The target was a MarR family winged helix-turn-helix transcriptional regulator from Thermodesulfobacteriota.

Target sequence: MLNNTLAARLKASGIDMTSEQWGAIIILLNEGAMSQGHLGERLHLEKSSVSRLTNGLEKRGWIERTKDSKDSRQRLVEPTPKALETAEQCAIIARSIHEEAQLGMNESEMIASRSLLTKIIKNLEGASK

Starting nanobody, numbered sequentially along the chain: QVQLQESGGGLVQAGGSLRLSCAASGRTSRVRTMGWFRQAPGKEREFVAAIGAFTKYTYDADSVKGRFAISRDNAKNTVYLQMNSLKPEDTAVYYCAATRLVGLPEGEEEFDYWGQGTQVTVSS

Predicted complex (target, then binder):
Amino acid sequence: MLNNTLAARLKASGIDMTSEQWGAIIILLNEGAMSQGHLGERLHLEKSSVSRLTNGLEKRGWIERTKDSKDSRQRLVEPTPKALETAEQCAIIARSIHEEAQLGMNESEMIASRSLLTKIIKNLEGASK
Amino acid sequence: QVQLQESGGGLVQAGGSLRLSCAASGRTSRVRTMGWFRQAPGKEREFVAAIGAFTKYTYDADSVKGRFAISRDNAKNTVYLQMNSLKPEDTAVYYCAATRLVGLPEGEEEFDYWGQGTQVTVSS
């Protein structure tokens, strides 16, 4: 239910990303630039699948490719400034949903909501396995 | 590394105002959210207010809502905390903090970098 609410509000705000796309962006934001192959390993994706994913992300302006400073023939993918701003917008929306869900809650309900939020965050990070 | 330097603390009478500043220096390119925590004598450190790097979204603790305002000058890598209508309960060491995490956290364990703190004392 909360995942569906978050997805609906993100889409209404013009942020139309699959869980896989979002997972890729979070990995890149937290870990920095990496090769497409390494990103595929982090997402547990076949070569063709990660290639389609990164091409789509690049076309939409979420990532860009840069040359590896240690090997100018190798390209790294990294998040764009648009992706950084969008990640903050997503956090704001997620925070507002959490605050709305807590209205009128007692202490027991607040503890349960934190556990649920943790599960939601874990699910959104699941592509990193 | 990232260094955070607070300034602007001091002694003020109840009902008065202070403005705290925190300048970030060093490898600041991955600093996202910046904010303020405080620790009163005999108490645990508590969240005060924070501001995001890109959207300028602000959020604050209920105890300071309507009285404190956080702002950010990204060109100077500096955040400010305007504290108005100060109460003796606001007496504490105020710490600037910053995180590399994507998100808008409130837990002190989620912040990677900390300043040395600046004392704010509000007399009655």

All structures and binding effects described here were computed, and only experiments could confirm them.

The first step made G52->L + F54->A in CDR2 of the starting design, which served as the initial reference. G52 had only grazed target E88, while F54 lay against target L84, E85 and E88 and hydrogen-bonded to E88 through its backbone. Predicted affinity rose, and the variant became the reference. L52 now packed against target E88 and I92, and A54 retained the backbone bond and the contacts with L84 and E85. Leucine may have filled empty space, although the two mutations were not tested separately.

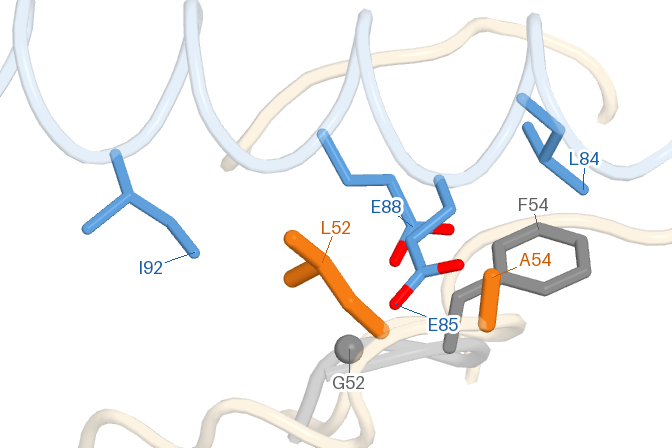
F54->A + G52->L with target L84, E85, E88 and I92; in the close-ups, old side chains are gray, new ones orange and target residues blue. Dashes in these pictures mark polar contacts in a single prediction; some don't hold up in repeat predictions, and the text doesn't count them.

V102->R replaced a CDR3 valine that touched target L29 and A87 and made a backbone hydrogen bond to target N30. The modelled interface deteriorated sharply, and the mutation was dropped. No reliable binding pose emerged, plausibly because this nonpolar patch could not accommodate a long, charged side chain.

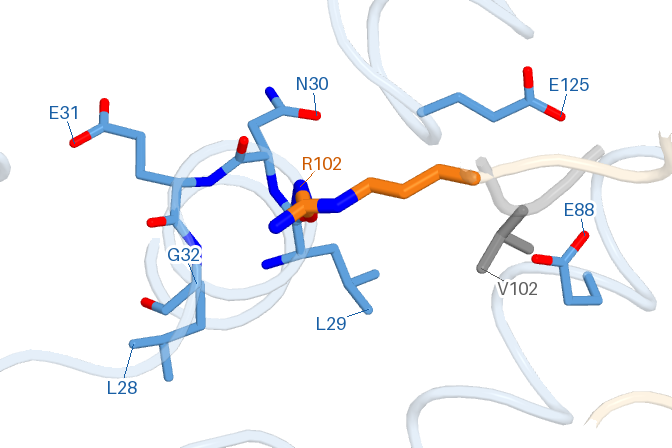
V102->R with target L29, N30, E88 and nearby residues.

Next came R32->W + A53->K + T99->S + L104->F. In CDR1, R32 had bonded to the backbone of target L29 and touched target L84, while the backbone of A53 bonded to target E88. In CDR3, T99 had no lasting contact, and L104 rested on target A91, I92 and R95. The combination was predicted to be helpful and became the reference. W32 kept its predecessor's contacts and added packing on L29, K53 reached L84, F104 covered the same residues as leucine, and S99 remained uninvolved. Fuller coverage of nonpolar surface may have outweighed the loss of a salt bridge between binder E106 and target R95, but no single mutation could be credited.

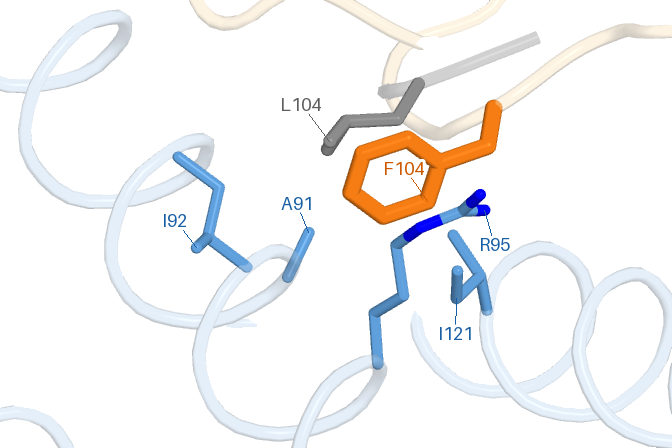
L104->F with target A91, I92, R95 and I121.

The following step combined R30->Q + V102->Y + F104->Y + E110->R. Binder R30 had bonded to the backbone of target N30 and touched target E31. V102 now lay on target I26 and L29, F104 lay on target A91, I92 and R95, and E110 brushed target T118. Predicted affinity fell steeply, so the reference stood. The model could not place the variant with confidence. Burying tyrosine hydroxyls may have been costly, though either of the other mutations could also have been responsible.

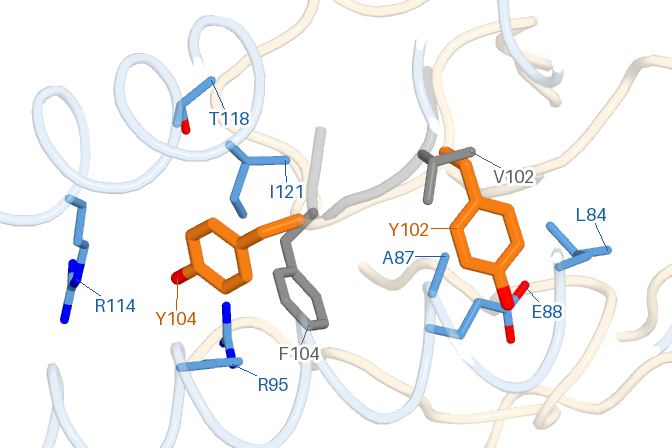
V102->Y and F104->Y, overlaid on the earlier pose, with target L84, A87, E88, R95 and neighbours.

K56->R altered a CDR2 residue that scarcely reached target E88. It was predicted to be harmless but no improvement, and was not retained. Arginine stayed equally peripheral, so exchanging one positive side chain for another probably mattered little.

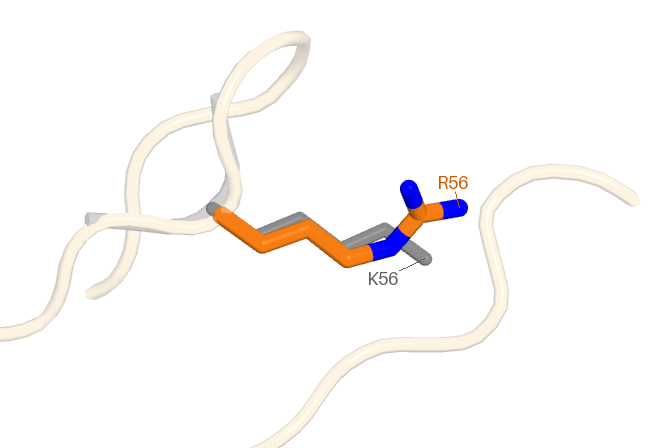
K56->R, with no target residue close enough to be drawn.

R30->L + L52->F changed the arginine that bonded to the backbone of target N30 and the leucine that leaned on target E88. The pair was expected to hurt binding and was set aside. Binder L30 touched only target G32, while F52 contacted target E88 and I92. A leucine side chain cannot donate a hydrogen bond, which offered one explanation, although binder R100 picked up a bond to the same target backbone and the bulkier F52 may have contributed.

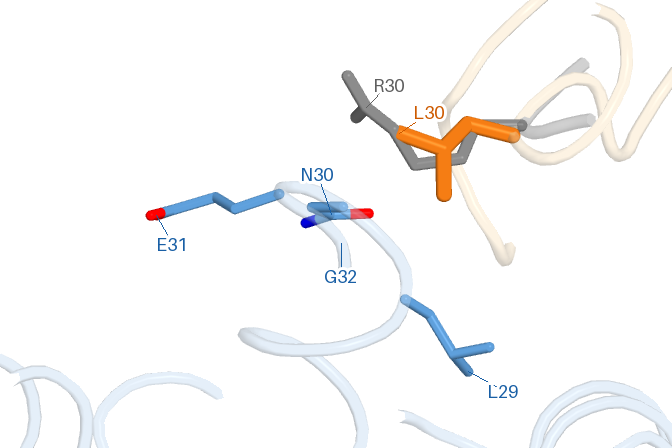
R30->L with target L29, N30, E31 and G32.

Y57->W enlarged a CDR2 aromatic residue lying across target I92 and R95. Predicted affinity was essentially unchanged, and tyrosine stayed. Tryptophan held on to I92 but not R95, suggesting that this particular contact with R95 was dispensable.

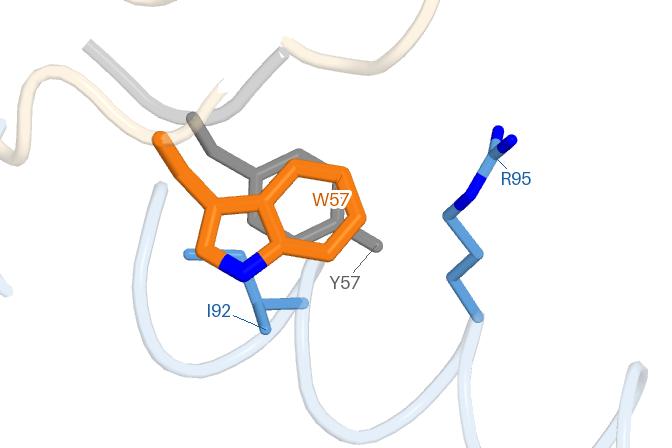
Y57->W with target I92 and R95.

A broader step introduced Y57->F + Y59->L + R100->V + E110->D. Both tyrosines had touched target R95, and Y57 also touched I92, whereas R100 and E110 only skimmed target N30 and T118, respectively. The modelled interface deteriorated, and none of the mutations was kept. F57 retained only I92, L59 still met R95, V100 remained marginal and D110 made no stable contact. Less aromatic surface around R95 was a possible cause, since rings stack well against arginine, but the contacts did not single out a culprit.

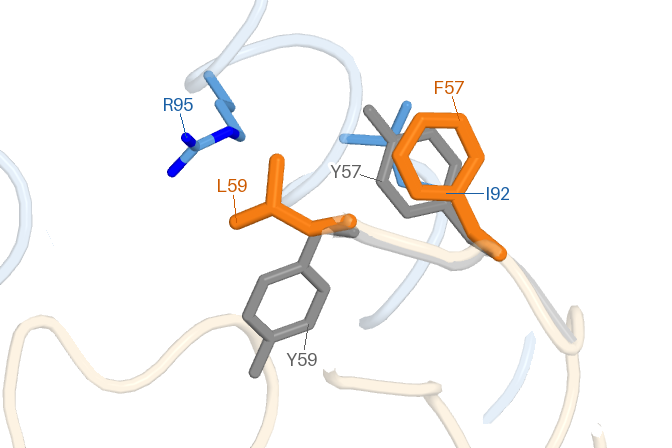
Y57->F and Y59->L with target I92 and R95.

R30->N + T55->N again replaced the arginine bonded to the backbone of target N30, together with a threonine that gripped target E88 through backbone and side-chain hydrogen bonds and packed on E88 and I92. This was predicted to be harmful, leaving the reference in place. N55 preserved the hydrogen bonds and added one to the backbone of target E85, though it no longer packed on E88. The new asparagine at binder position 30 hardly reached the target, so the shorter side chain there was a likely, if unproven, source of the loss.

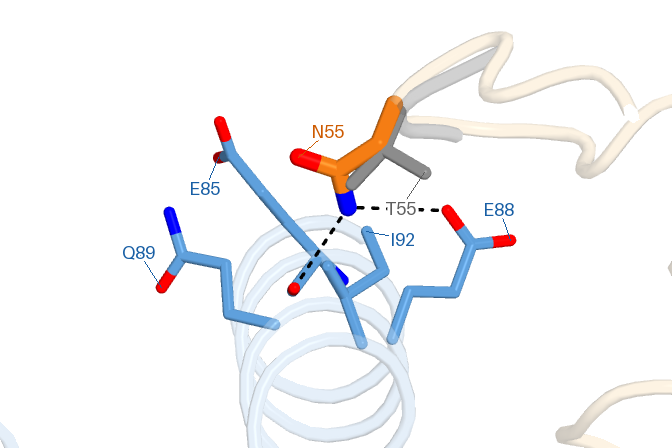
T55->N with target E85, E88, Q89 and I92.

In Y57->R + F104->R, arginines replaced rings that both contacted target I92 and R95, with F104 also covering A91. Predicted affinity fell a long way, and the variant was discarded. R57 touched only I92, while R104 lost A91 and I92 and brought its positive charge close to that of target R95. Binder W32 also lost its bond to target L29. Repulsion and lost hydrophobic packing probably acted together.

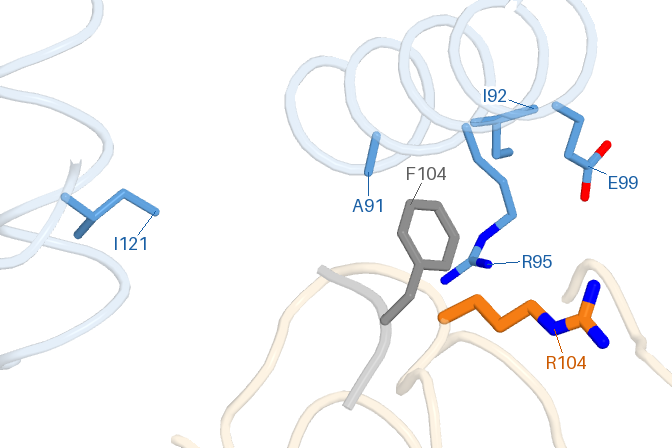
F104->R with target A91, I92, R95, E99 and I121.

E110->D was then tested alone, shortening the CDR3 glutamate that brushed target T118. It was expected neither to help nor to hurt, and was not adopted. Aspartate made no persistent contact, which suggested that this mutation had contributed little to the earlier loss in combination.

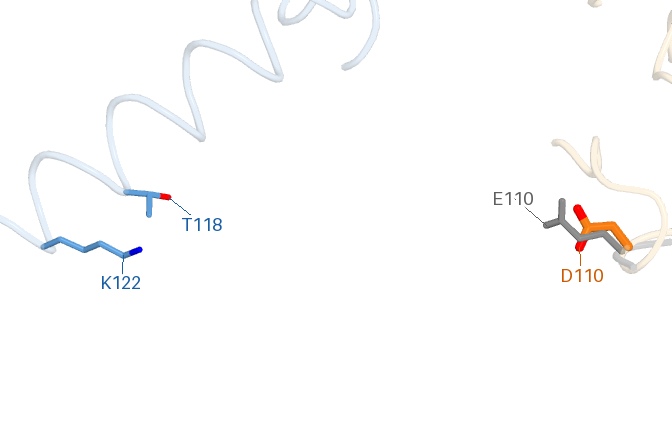
E110->D with target T118 and K122.

W32->N removed the indole that bonded to the backbone of target L29 and packed against L29 and L84. The modelled interface deteriorated, so tryptophan was kept. Asparagine made only glancing contact with L84. Although it can donate hydrogen bonds, it apparently lacked the reach to supply either the bond or the packing.

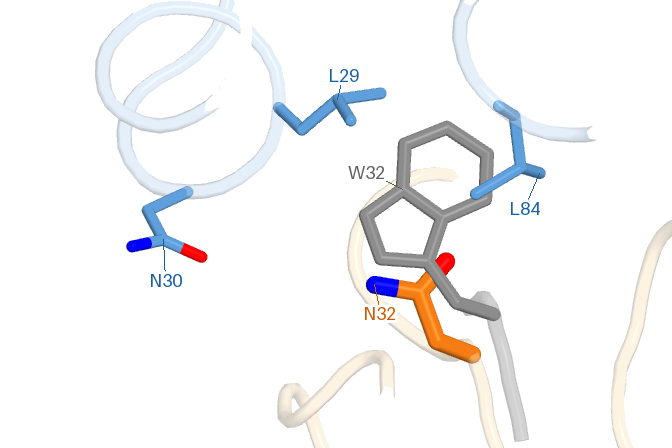
W32->N with target L29, N30 and L84.

K53->R exchanged a lysine that rested on target L84 and bonded to target E88 through its backbone. Predicted affinity held about level, and lysine remained. Arginine reproduced both interactions, as might be expected when neither depended on the exact charged group.

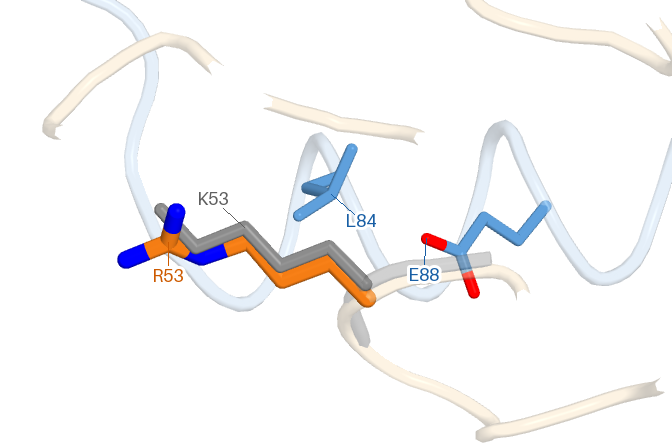
K53->R with target L84 and E88.

V102->F placed an aromatic ring where valine had contacted target I26 and L29. The mutation was expected to help, and this variant became the reference. F102 kept those contacts, extended to target L84, A87, E88 and A91, and formed a backbone hydrogen bond to target N30. The ring seemed to fill a largely hydrophobic hollow between helices that valine had only partly occupied.

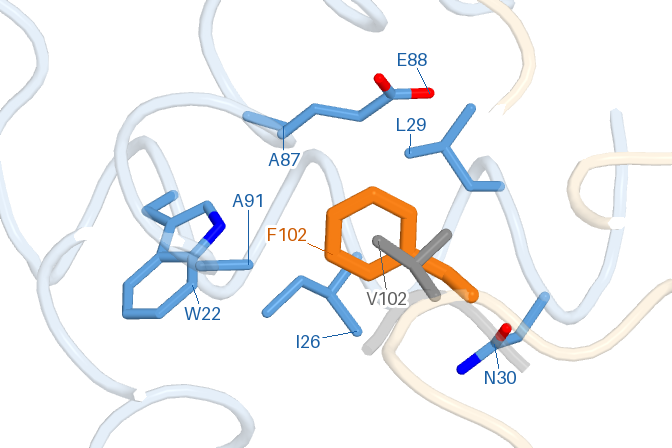
V102->F with target W22, I26, L29, N30, A87, E88 and A91.

Y59->F + F102->E changed the tyrosine on target R95 and the phenylalanine newly seated in that hollow. The pair was predicted to be very harmful and was rejected. No dependable pose was found. A carboxylate among nonpolar residues and near target E88 was the likelier cause, echoing the result with arginine at this position, although the loss of the Y59 hydroxyl was not tested alone.

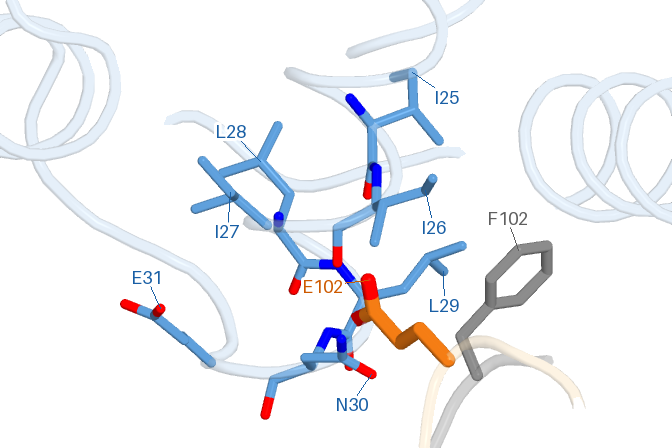
F102->E, overlaid on the earlier pose, with target I26, L29, N30 and adjacent residues.

Another step applied R30->W + T55->P + R100->D + F104->Y. Binder R30 had bonded to the backbone of target N30 and touched G32, T55 had anchored target E88, R100 had grazed target L29 and N30, and F104 had covered target A91, I92 and R95. Predicted affinity fell drastically, and the reference was retained. The model gave no trustworthy placement. Proline lacks both the backbone NH and the hydroxyl with which threonine could bond to E88, but the effects of these mutations could not be separated.

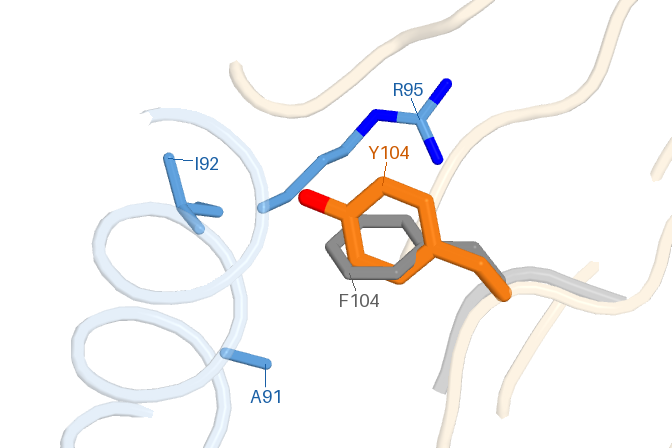
F104->Y, overlaid on the earlier pose, with target A91, I92 and R95.

The best design therefore carried R32->W + G52->L + A53->K + F54->A + T99->S + V102->F + L104->F. Its interface was modelled with confidence, and its predicted binding was far better than that of the starting nanobody.

Final sequence: QVQLQESGGGLVQAGGSLRLSCAASGRTSRVWTMGWFRQAPGKEREFVAAILKATKYTYDADSVKGRFAISRDNAKNTVYLQMNSLKPEDTAVYYCAASRLFGFPEGEEEFDYWGQGTQVTVSS

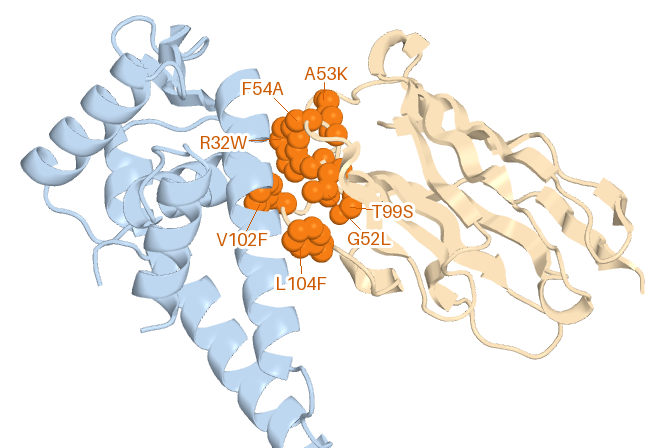
The final complex, with the target pale blue, the binder pale orange and side chains that differ from the start as orange spheres.

Overall, the predictions favored large hydrophobic side chains on this target's helical surface. The clearest cases were phenylalanine at binder position 102, between target I26, L29, L84, A87 and A91, and tryptophan at position 32, which combined packing with a hydrogen bond to the backbone of target L29. The best design also covered target I92 and R95 with F104 and Y57, with Y59 adding to the contact on R95. Binder residues 53 to 55 held target E88 through backbone bonds and the T55 hydroxyl, supported by packing from L52. Arginine appeared preferable at binder position 30, where it reached the backbone of target N30, although it was never replaced alone.

Conservative exchanges at binder positions 53, 56, 57 and 110 made little predicted difference. The predictions argued against charge at position 102 and a small polar residue at 32. Less directly, because these came only in combinations, they also disfavored positive charge beside target R95, tyrosine at binder position 102 or 104, and proline at 55.